User: The target is a UrcA family protein from Chitinimonas, and the binder is a nanobody.

Target sequence: MLPRLTLILLVSVSALAELPEKYSAVYYEQLQGKEKARCDKYVTELKVIDKRKSMGRVQPWDMEKMQAKQKKIEKDYDKYCLRLP

Starting nanobody: EVQLVESGGGVVQPGGSLRLSCAASGFNFYVIISYWYRQAAGIERELIASITARGRTDYVDSVKGRFTISRDNSENTMYLQMNSLRAEDTGLYYCAKLILTRDEDDPDRVIIIVVWGQGTLVTVSS

Predicted structure:
């Protein structure tokens, strides 16, 4: 049933990167409506990019595009989703 | 700039209690985890307790059941309640916080840093 469970048992692979802590929804959950949805989308897109990188079949020109997109999303997330009090 | 100031240290008899405070000042930051460390003479600073932003606590075995970490979000203050103190608890106690804060060199970016207090001395009299 659970590939996640199999991963836990077979491989405590420290090399599989999780997104940094700042992308936890706890840091933008006070946002509402479209603003929160935008931040959820940023986090989802970063997870997709991270997964594609970890699967190891990215061509050099696609890597460049992905890194540029990732950098823009990271900046937008930091600017618009982390409303540091 | 985020600054941490500890207080509450002092001299106490074995079996006694002390309550340490760590007050955070500043703005434009989120606290991810708060820590208490201690350092006895001649040894490296050791982590003794932590509390996450959601309130999950963790302790090293040597203080479990005797020390309690807590916080008061309304005053930006963290506490360490120390009960049943022993001579081996003597040392300089530091608070530390892992925080999200803006990068001074690129204010559109948020970074994670550790901030330390100056320490407060606890002496458990022999």
């Amino acid at each position: 049933m659970l590939p996640r469970l199999t991963l836990i048992l077979l491989v405590s692979v420290s090399a599989l990167a999780e997104l940094p802590e700042k992308y936890s929804a706890v840091y933008y959950e006070q946002l509402q409506g479209k603003e929160k949805a935008r931040c959820d989308k940023y986090v989802t897109e970063l997870k997709v990019i991270d997964k594609r990188k970890s699967m190891g079949r990215v061509q050099p020109w696609d890597m460049e595009k992905m890194q540029a997109k990732q950098k823009k999303i990271e900046k937008d997330y930091d600017k618009y989703c982390l409303r540091l009090p | 700039e985020v600054q941490l100031v500890e207080s509450g240290g002092g001299v106490v008899q074995p079996g006694g209690s002390l309550r340490l405070s760590c007050a955070a000042s500043g703005f434009n930051f989120y606290v991810i985890i708060s820590y208490w460390y201690r350092q006895a003479a001649g040894i490296e600073r050791e982590l003794i307790a932590s509390i996450t932003a959601r309130g999950r606590t963790d302790y090293v075995d040597s203080v479990k059941g005797r020390f309690t970490i807590s916080r008061d979000n309304s005053e930006n203050t963290m506490y360490l309640q120390m009960n049943s103190l022993r001579a081996e608890d003597t040392g300089l106690y530091y608070c530390a916080k892992l925080i999200l804060t803006r990068d001074e060199d690129d204010p559109d970016r948020v970074i994670i840093i550790v901030v330390w207090g100056q320490g407060t001395l606890v002496t458990v009299s022999s």

What is the site like?

Reply: It combines the target's helical residues K22, V26, Y27, D78 and C81 with its loop residues E29, Q30 and L82 through P85. All structures and changes in binding described here are predicted, not measured. Numbering runs sequentially along each chain, without an antibody scheme, and every swap is in the binder.

User: The start has no reliable pose to read contacts from. Is a variant with F29->I and I32->N in CDR1, plus D108->N in CDR3, worse at binding?

Reply: Yes, it is predicted to be worse. It also lacks a dependable pose, so contacts cannot explain the drop. The start remains the current lead.

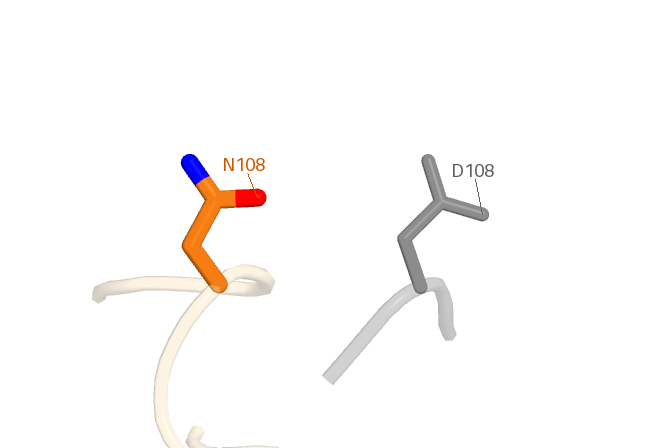
D108->N is shown with the old side chain gray and the new one orange; target residues, blue in close-ups, are too distant to appear. Dashes in these pictures mark polar contacts in a single prediction; the text follows the consensus of the predictions, so the two can differ.

User: Is I112->P, in CDR3, likely to gain or lose affinity?

Reply: Likely to gain affinity. The model now settles on a pose, with P112 against target K22 and Y27. Proline restricts the backbone, so it may hold CDR3 in a shape that fits there. This variant becomes the current lead.

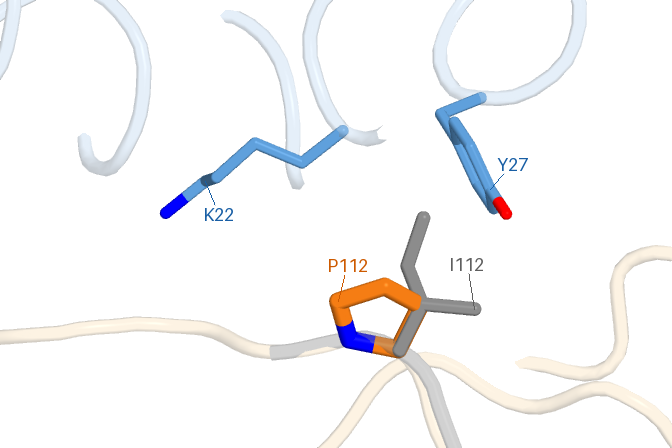
I112->P is shown beside target K22 and Y27.

User: In that lead, I32 rests on target Y27. Predict the consequence of I32->F for engagement.

Reply: Probably weaker engagement, and the binder can no longer be placed reliably. A phenyl ring may be too bulky for the space beside target Y27, so the swap is dropped.

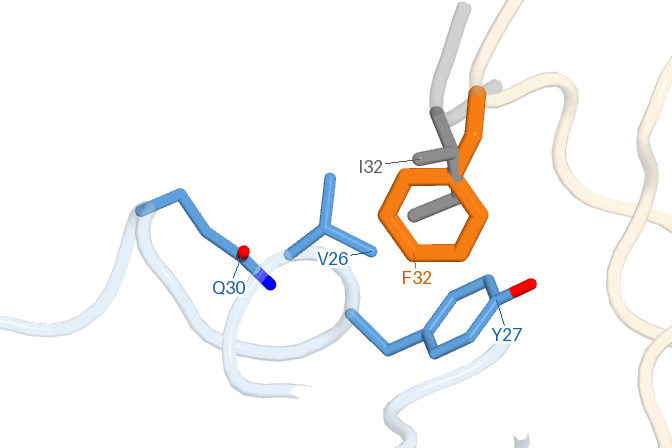
I32->F is shown with target V26, Y27 and Q30.

User: Binder I32 and CDR3's L98 and L100 all touch target Y27, and L100 also meets target L82. Do I32->Y, L98->W and L100->W make the binder stickier?

Reply: No, it is predicted to be far less sticky, with no clear docking arrangement. Large aromatics plausibly overcrowd a patch that suits aliphatic side chains, though no single swap can be blamed.

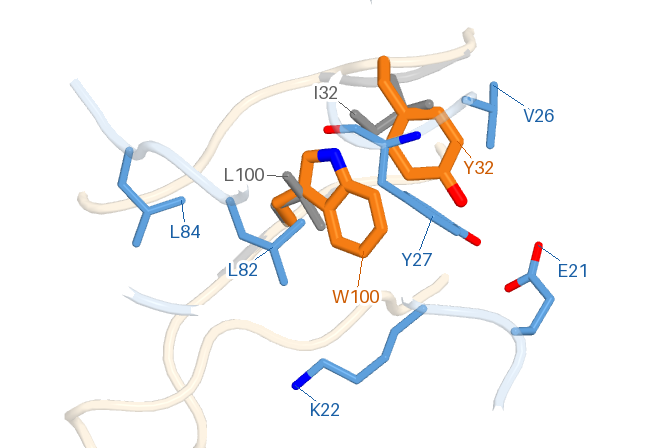
L100->W and I32->Y appear with target K22, V26, Y27, L82 and L84.

User: Does L100->F alone, at that contact with target Y27 and L82, compromise binding?

Reply: Yes, it compromises predicted binding, and the pose becomes uncertain. Phenylalanine is still hydrophobic, which suggests that leucine's size and shape matter here.

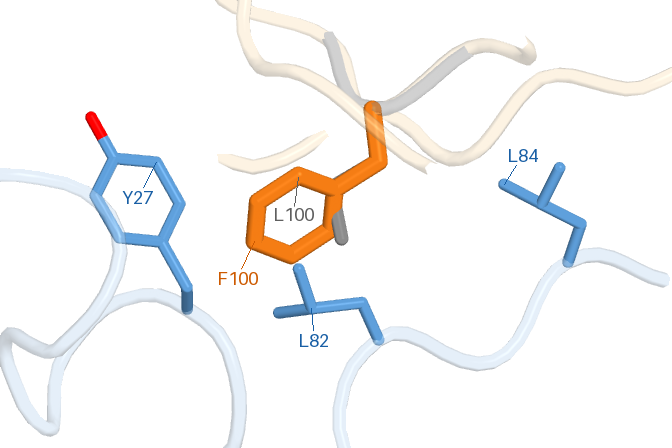
L100->F is shown among target Y27, L82 and L84.

User: V110 in CDR3 makes backbone hydrogen bonds to target K22 and D78 and nestles against target L82 and L84. Is the V110->L variant worse than the current lead?

Reply: Yes, far worse in the prediction, with no trustworthy pose. Valine branches close to the backbone and favors an extended chain. The longer leucine may fit poorly and pull those hydrogen bonds out of line.

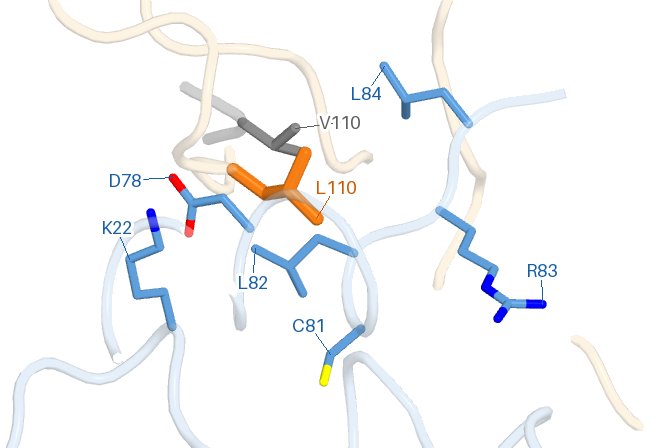
V110->L is shown with target K22, D78, L82 and L84.

User: R102 in CDR3 lies against target L84. Assess whether R102->F gains or loses affinity.

Reply: It is expected to lose affinity, and its placement is unresolved. Arginine's flexible stem may cover the target leucine while its charged tip stays in water, which a rigid ring could not imitate.

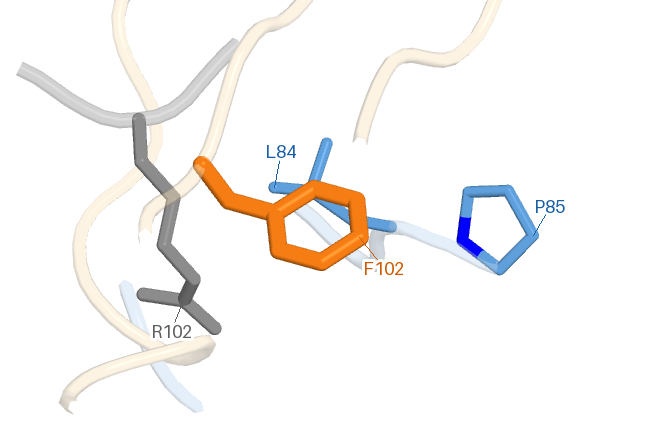
R102->F appears beside target L84 and P85.

User: R54 in CDR2 touches target E29 and hydrogen-bonds to its backbone. What does R54->K do to engagement?

Reply: Probably no change in predicted engagement. K54 makes no lasting target contact, so the arginine's interactions seem to contribute little. The current lead keeps R54.

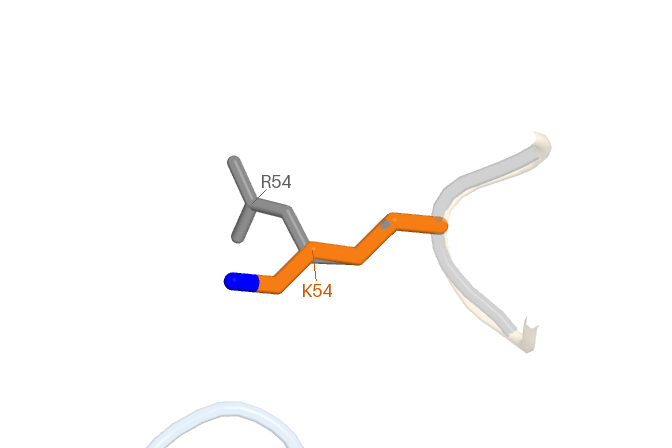
R54->K is shown with no target residue near enough to draw.

User: R109 in CDR3 forms a salt bridge with target D78, near the like-charged target K22. Does R109->M, with I32->T and R102->P at the target Y27 and L84 contacts, make the binder stickier?

Reply: No, far less sticky by prediction, and no convincing pose emerges. Methionine cannot form the salt bridge, threonine is less hydrophobic than isoleucine, and proline may distort CDR3. Any of these could contribute.

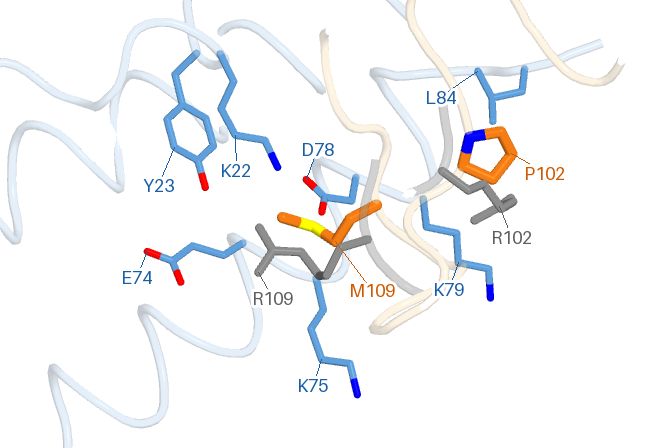
R109->M and R102->P appear with target residues including K22, D78 and L84.

User: Y30 in CDR1 leans on target Q30. Does Y30->D compromise binding when joined by L100->F, at target Y27 and L82, and R109->E, at the salt bridge?

Reply: Yes, modelled binding suffers greatly, leaving the pose undefined. L100->F is already unfavorable alone, and E109 could repel target D78. The effect of D30 cannot be separated out.

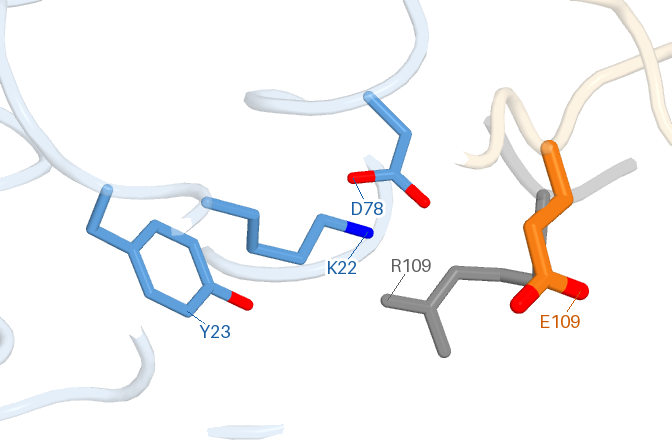
R109->E is shown with target K22, Y23 and D78.

User: Is a variant with I32->T, R54->N and R102->K worse at binding? The old residues touch target Y27, E29 and L84, respectively.

Reply: Yes, it is computed to be worse. The pose shifts, yet each new residue keeps its partner, and N54 retains the hydrogen bond to the target backbone while also reaching target Q30. These contacts do not explain the loss.

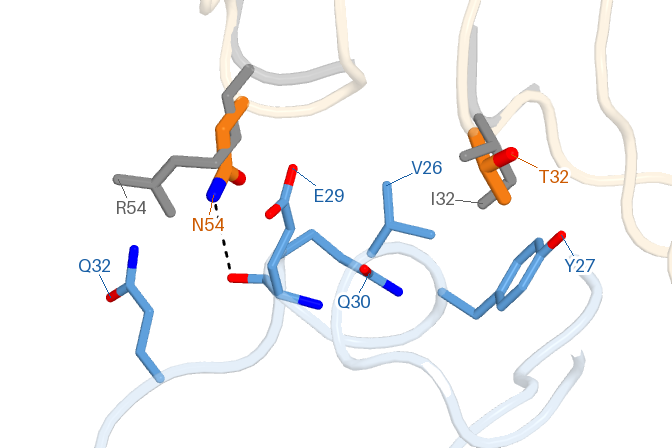
R54->N and I32->T appear with target V26, Y27, E29 and Q30.

User: Assess R54->S, L100->K and R109->G together, replacing contacts with target E29, the Y27 and L82 pair, and D78.

Reply: This variant is expected to lose much affinity, and it has no settled position on the target. Lysine may bury a charge in a hydrophobic patch, while glycine gives up the salt bridge and could loosen CDR3.

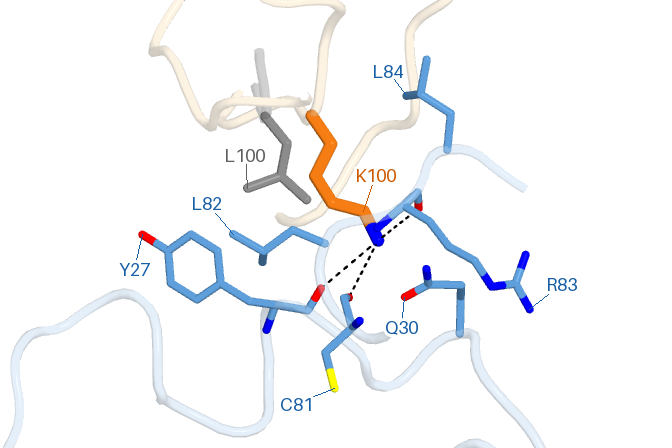
L100->K is shown among target Y27, Q30, L82 and L84.

User: Predict the consequence of R54->Y, L100->I and R102->Y, where the lead touches target E29, Y27 with L82, and L84.

Reply: Probably far weaker engagement, with a modelled pose too uncertain to read. Isoleucine branches differently from leucine, and both tyrosines replace flexible, charged side chains with rings. Either kind of change might spoil the fit.

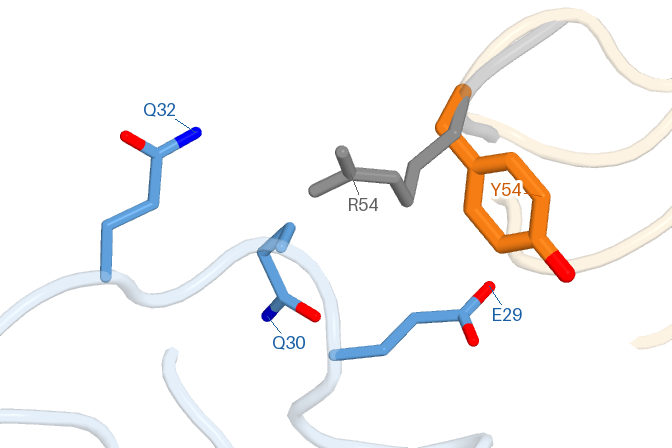
R54->Y appears near target E29, Q30 and Q32.

User: I32 sits on target Y27, while E104 in CDR3 has no persistent partner. Do I32->V and E104->P make the binder stickier?

Reply: Yes, it is predicted to be far stickier. V32 touches both target V26 and Y27, and binder I33 also reaches V26. Binder R54 gains contact with target Q30 but loses its hydrogen bond to the E29 backbone. P104 has no steady target contact. The smaller valine may let CDR1 settle closer, or proline may stiffen CDR3 usefully; neither is tested alone. Both join P112 in the current lead.

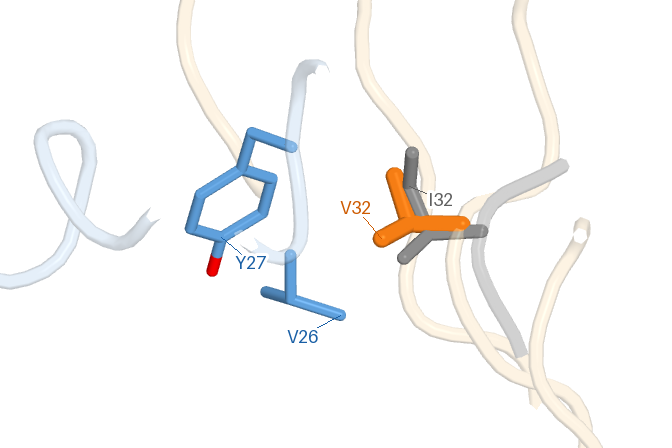
I32->V is shown beside target V26 and Y27.

User: R54 now lies against target E29 and Q30, and R102 still meets target L84. Do R54->Y and R102->W compromise binding relative to this lead?

Reply: Yes, predicted binding falls sharply, and no reliable pose remains. That fits the earlier losses with aromatics at binder position 102, although Y54 may share the blame.

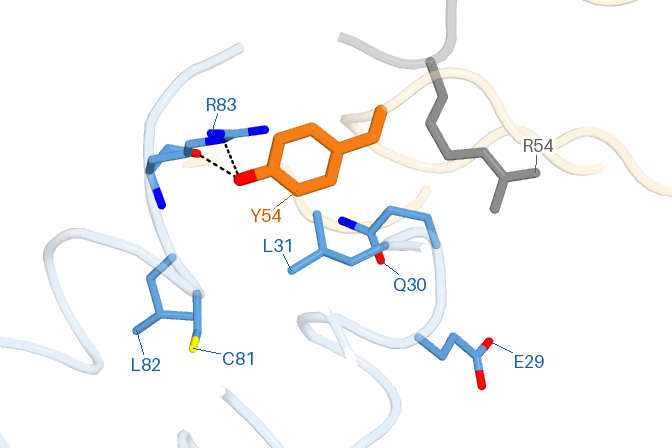
R54->Y is shown with target residues including E29, Q30 and L31.

User: N28 in CDR1 grazes target L84 and P85, L98 touches target Y27, and L100 spans target Y27 and L82. Is the N28->D, L98->P, L100->Y variant worse?

Reply: Yes, it is predicted to be far worse. The pose shifts, and neither D28 nor P98 holds a contact. Y100 trades target L82 for K22, hydrogen-bonding to its backbone while still touching Y27. Binder D108 reaches target K75, but CDR1 loses its packing against target V26 and Q30. The new contacts apparently cannot make up for the disrupted hydrophobic cluster.

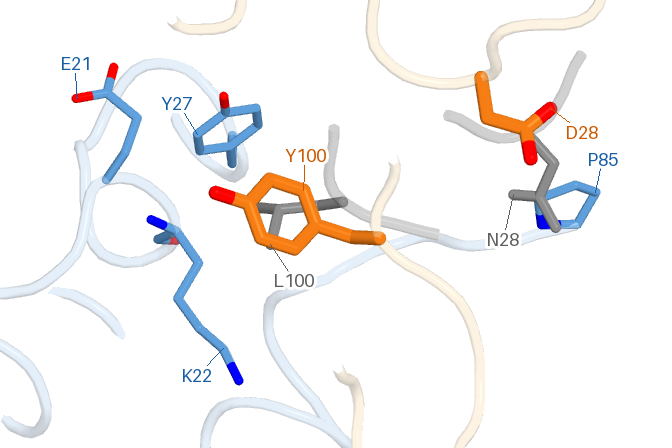
L100->Y and N28->D appear with target E21, K22, Y27 and P85.

User: F29 only brushes target L84 and P85. Is F29->M likely to gain or lose affinity?

Reply: Likely to lose a great deal, according to the prediction. M29 still skims target P85, and so small a contact change hardly explains the result. The phenyl ring may instead support CDR1's own shape.

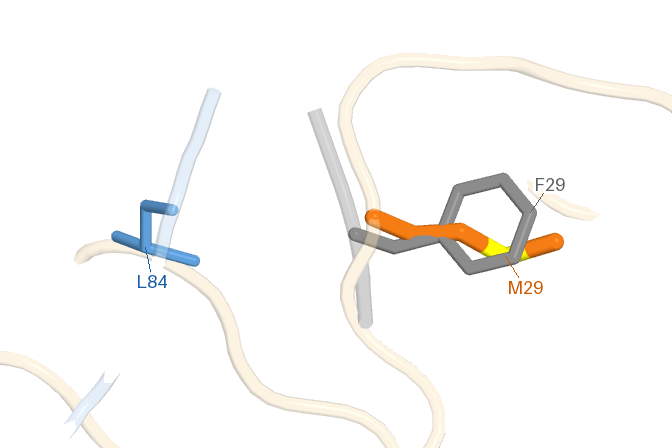
F29->M is shown near target L84.

User: Y30 touches and hydrogen-bonds to target Q30, V32 contacts target V26 and Y27, and I33 meets target V26. Predict the consequence of Y30->R, V32->I and I33->L.

Reply: Probably stronger engagement, making this the current lead. In the model, R30 keeps a hydrogen bond to target Q30 and adds others to the backbone of target Y27 and R83. I32 retains both partners, L33 has no stable contact, and R54 leaves target Q30. Arginine's reach and hydrogen-bond donors plausibly tie the site's two segments together, but its contribution is not isolated.

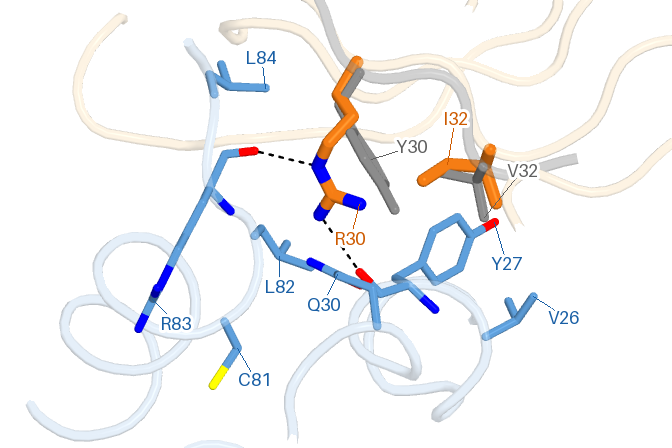
Y30->R and V32->I appear with target V26, Y27, Q30 and R83.

User: Which design is best overall?

Reply: That last variant, which is predicted to bind far better than the start, with moderate confidence in its interface. It carries Y30->R, I33->L, E104->P and I112->P, with position 32 back to isoleucine.

Final nanobody: EVQLVESGGGVVQPGGSLRLSCAASGFNFRVILSYWYRQAAGIERELIASITARGRTDYVDSVKGRFTISRDNSENTMYLQMNSLRAEDTGLYYCAKLILTRDPDDPDRVIPIVVWGQGTLVTVSS

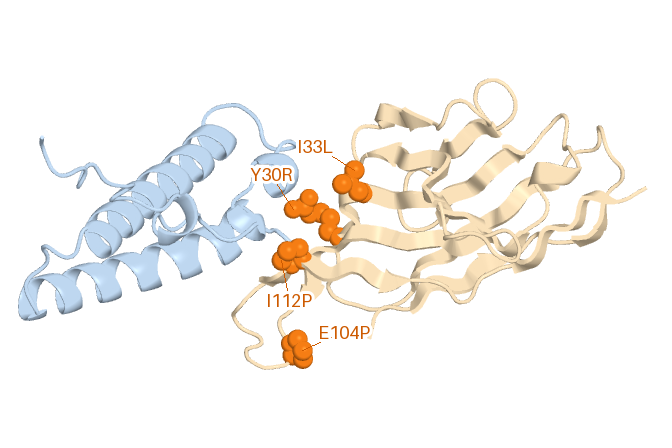
The final complex shows the target in pale blue, the binder in pale orange, and side chains that differ from the start as orange spheres.

User: What does this target want from a binder?

Reply: The predictions favor compact hydrophobic side chains around target Y27: isoleucine or valine at binder position 32, leucines at 98 and 100, and proline at 112. They favor valine at 110, which combines backbone hydrogen bonds with packing against target L82 and L84.

Around that core, the favored design uses arginines: R30 for hydrogen bonds, R102 against target L84, and R109 for the salt bridge to target D78. Support for R30, R109, L98 and P104 comes only from combined swaps. Binder position 54 accepts lysine, whereas F29 appears worth keeping despite its slight contact.

The predictions disfavor aromatics at binder positions 32, 100 and 102, and combinations that put a charge at 100 or remove the positive charge at 109. Even V110->L fares badly, so shape seems to matter alongside hydrophobicity.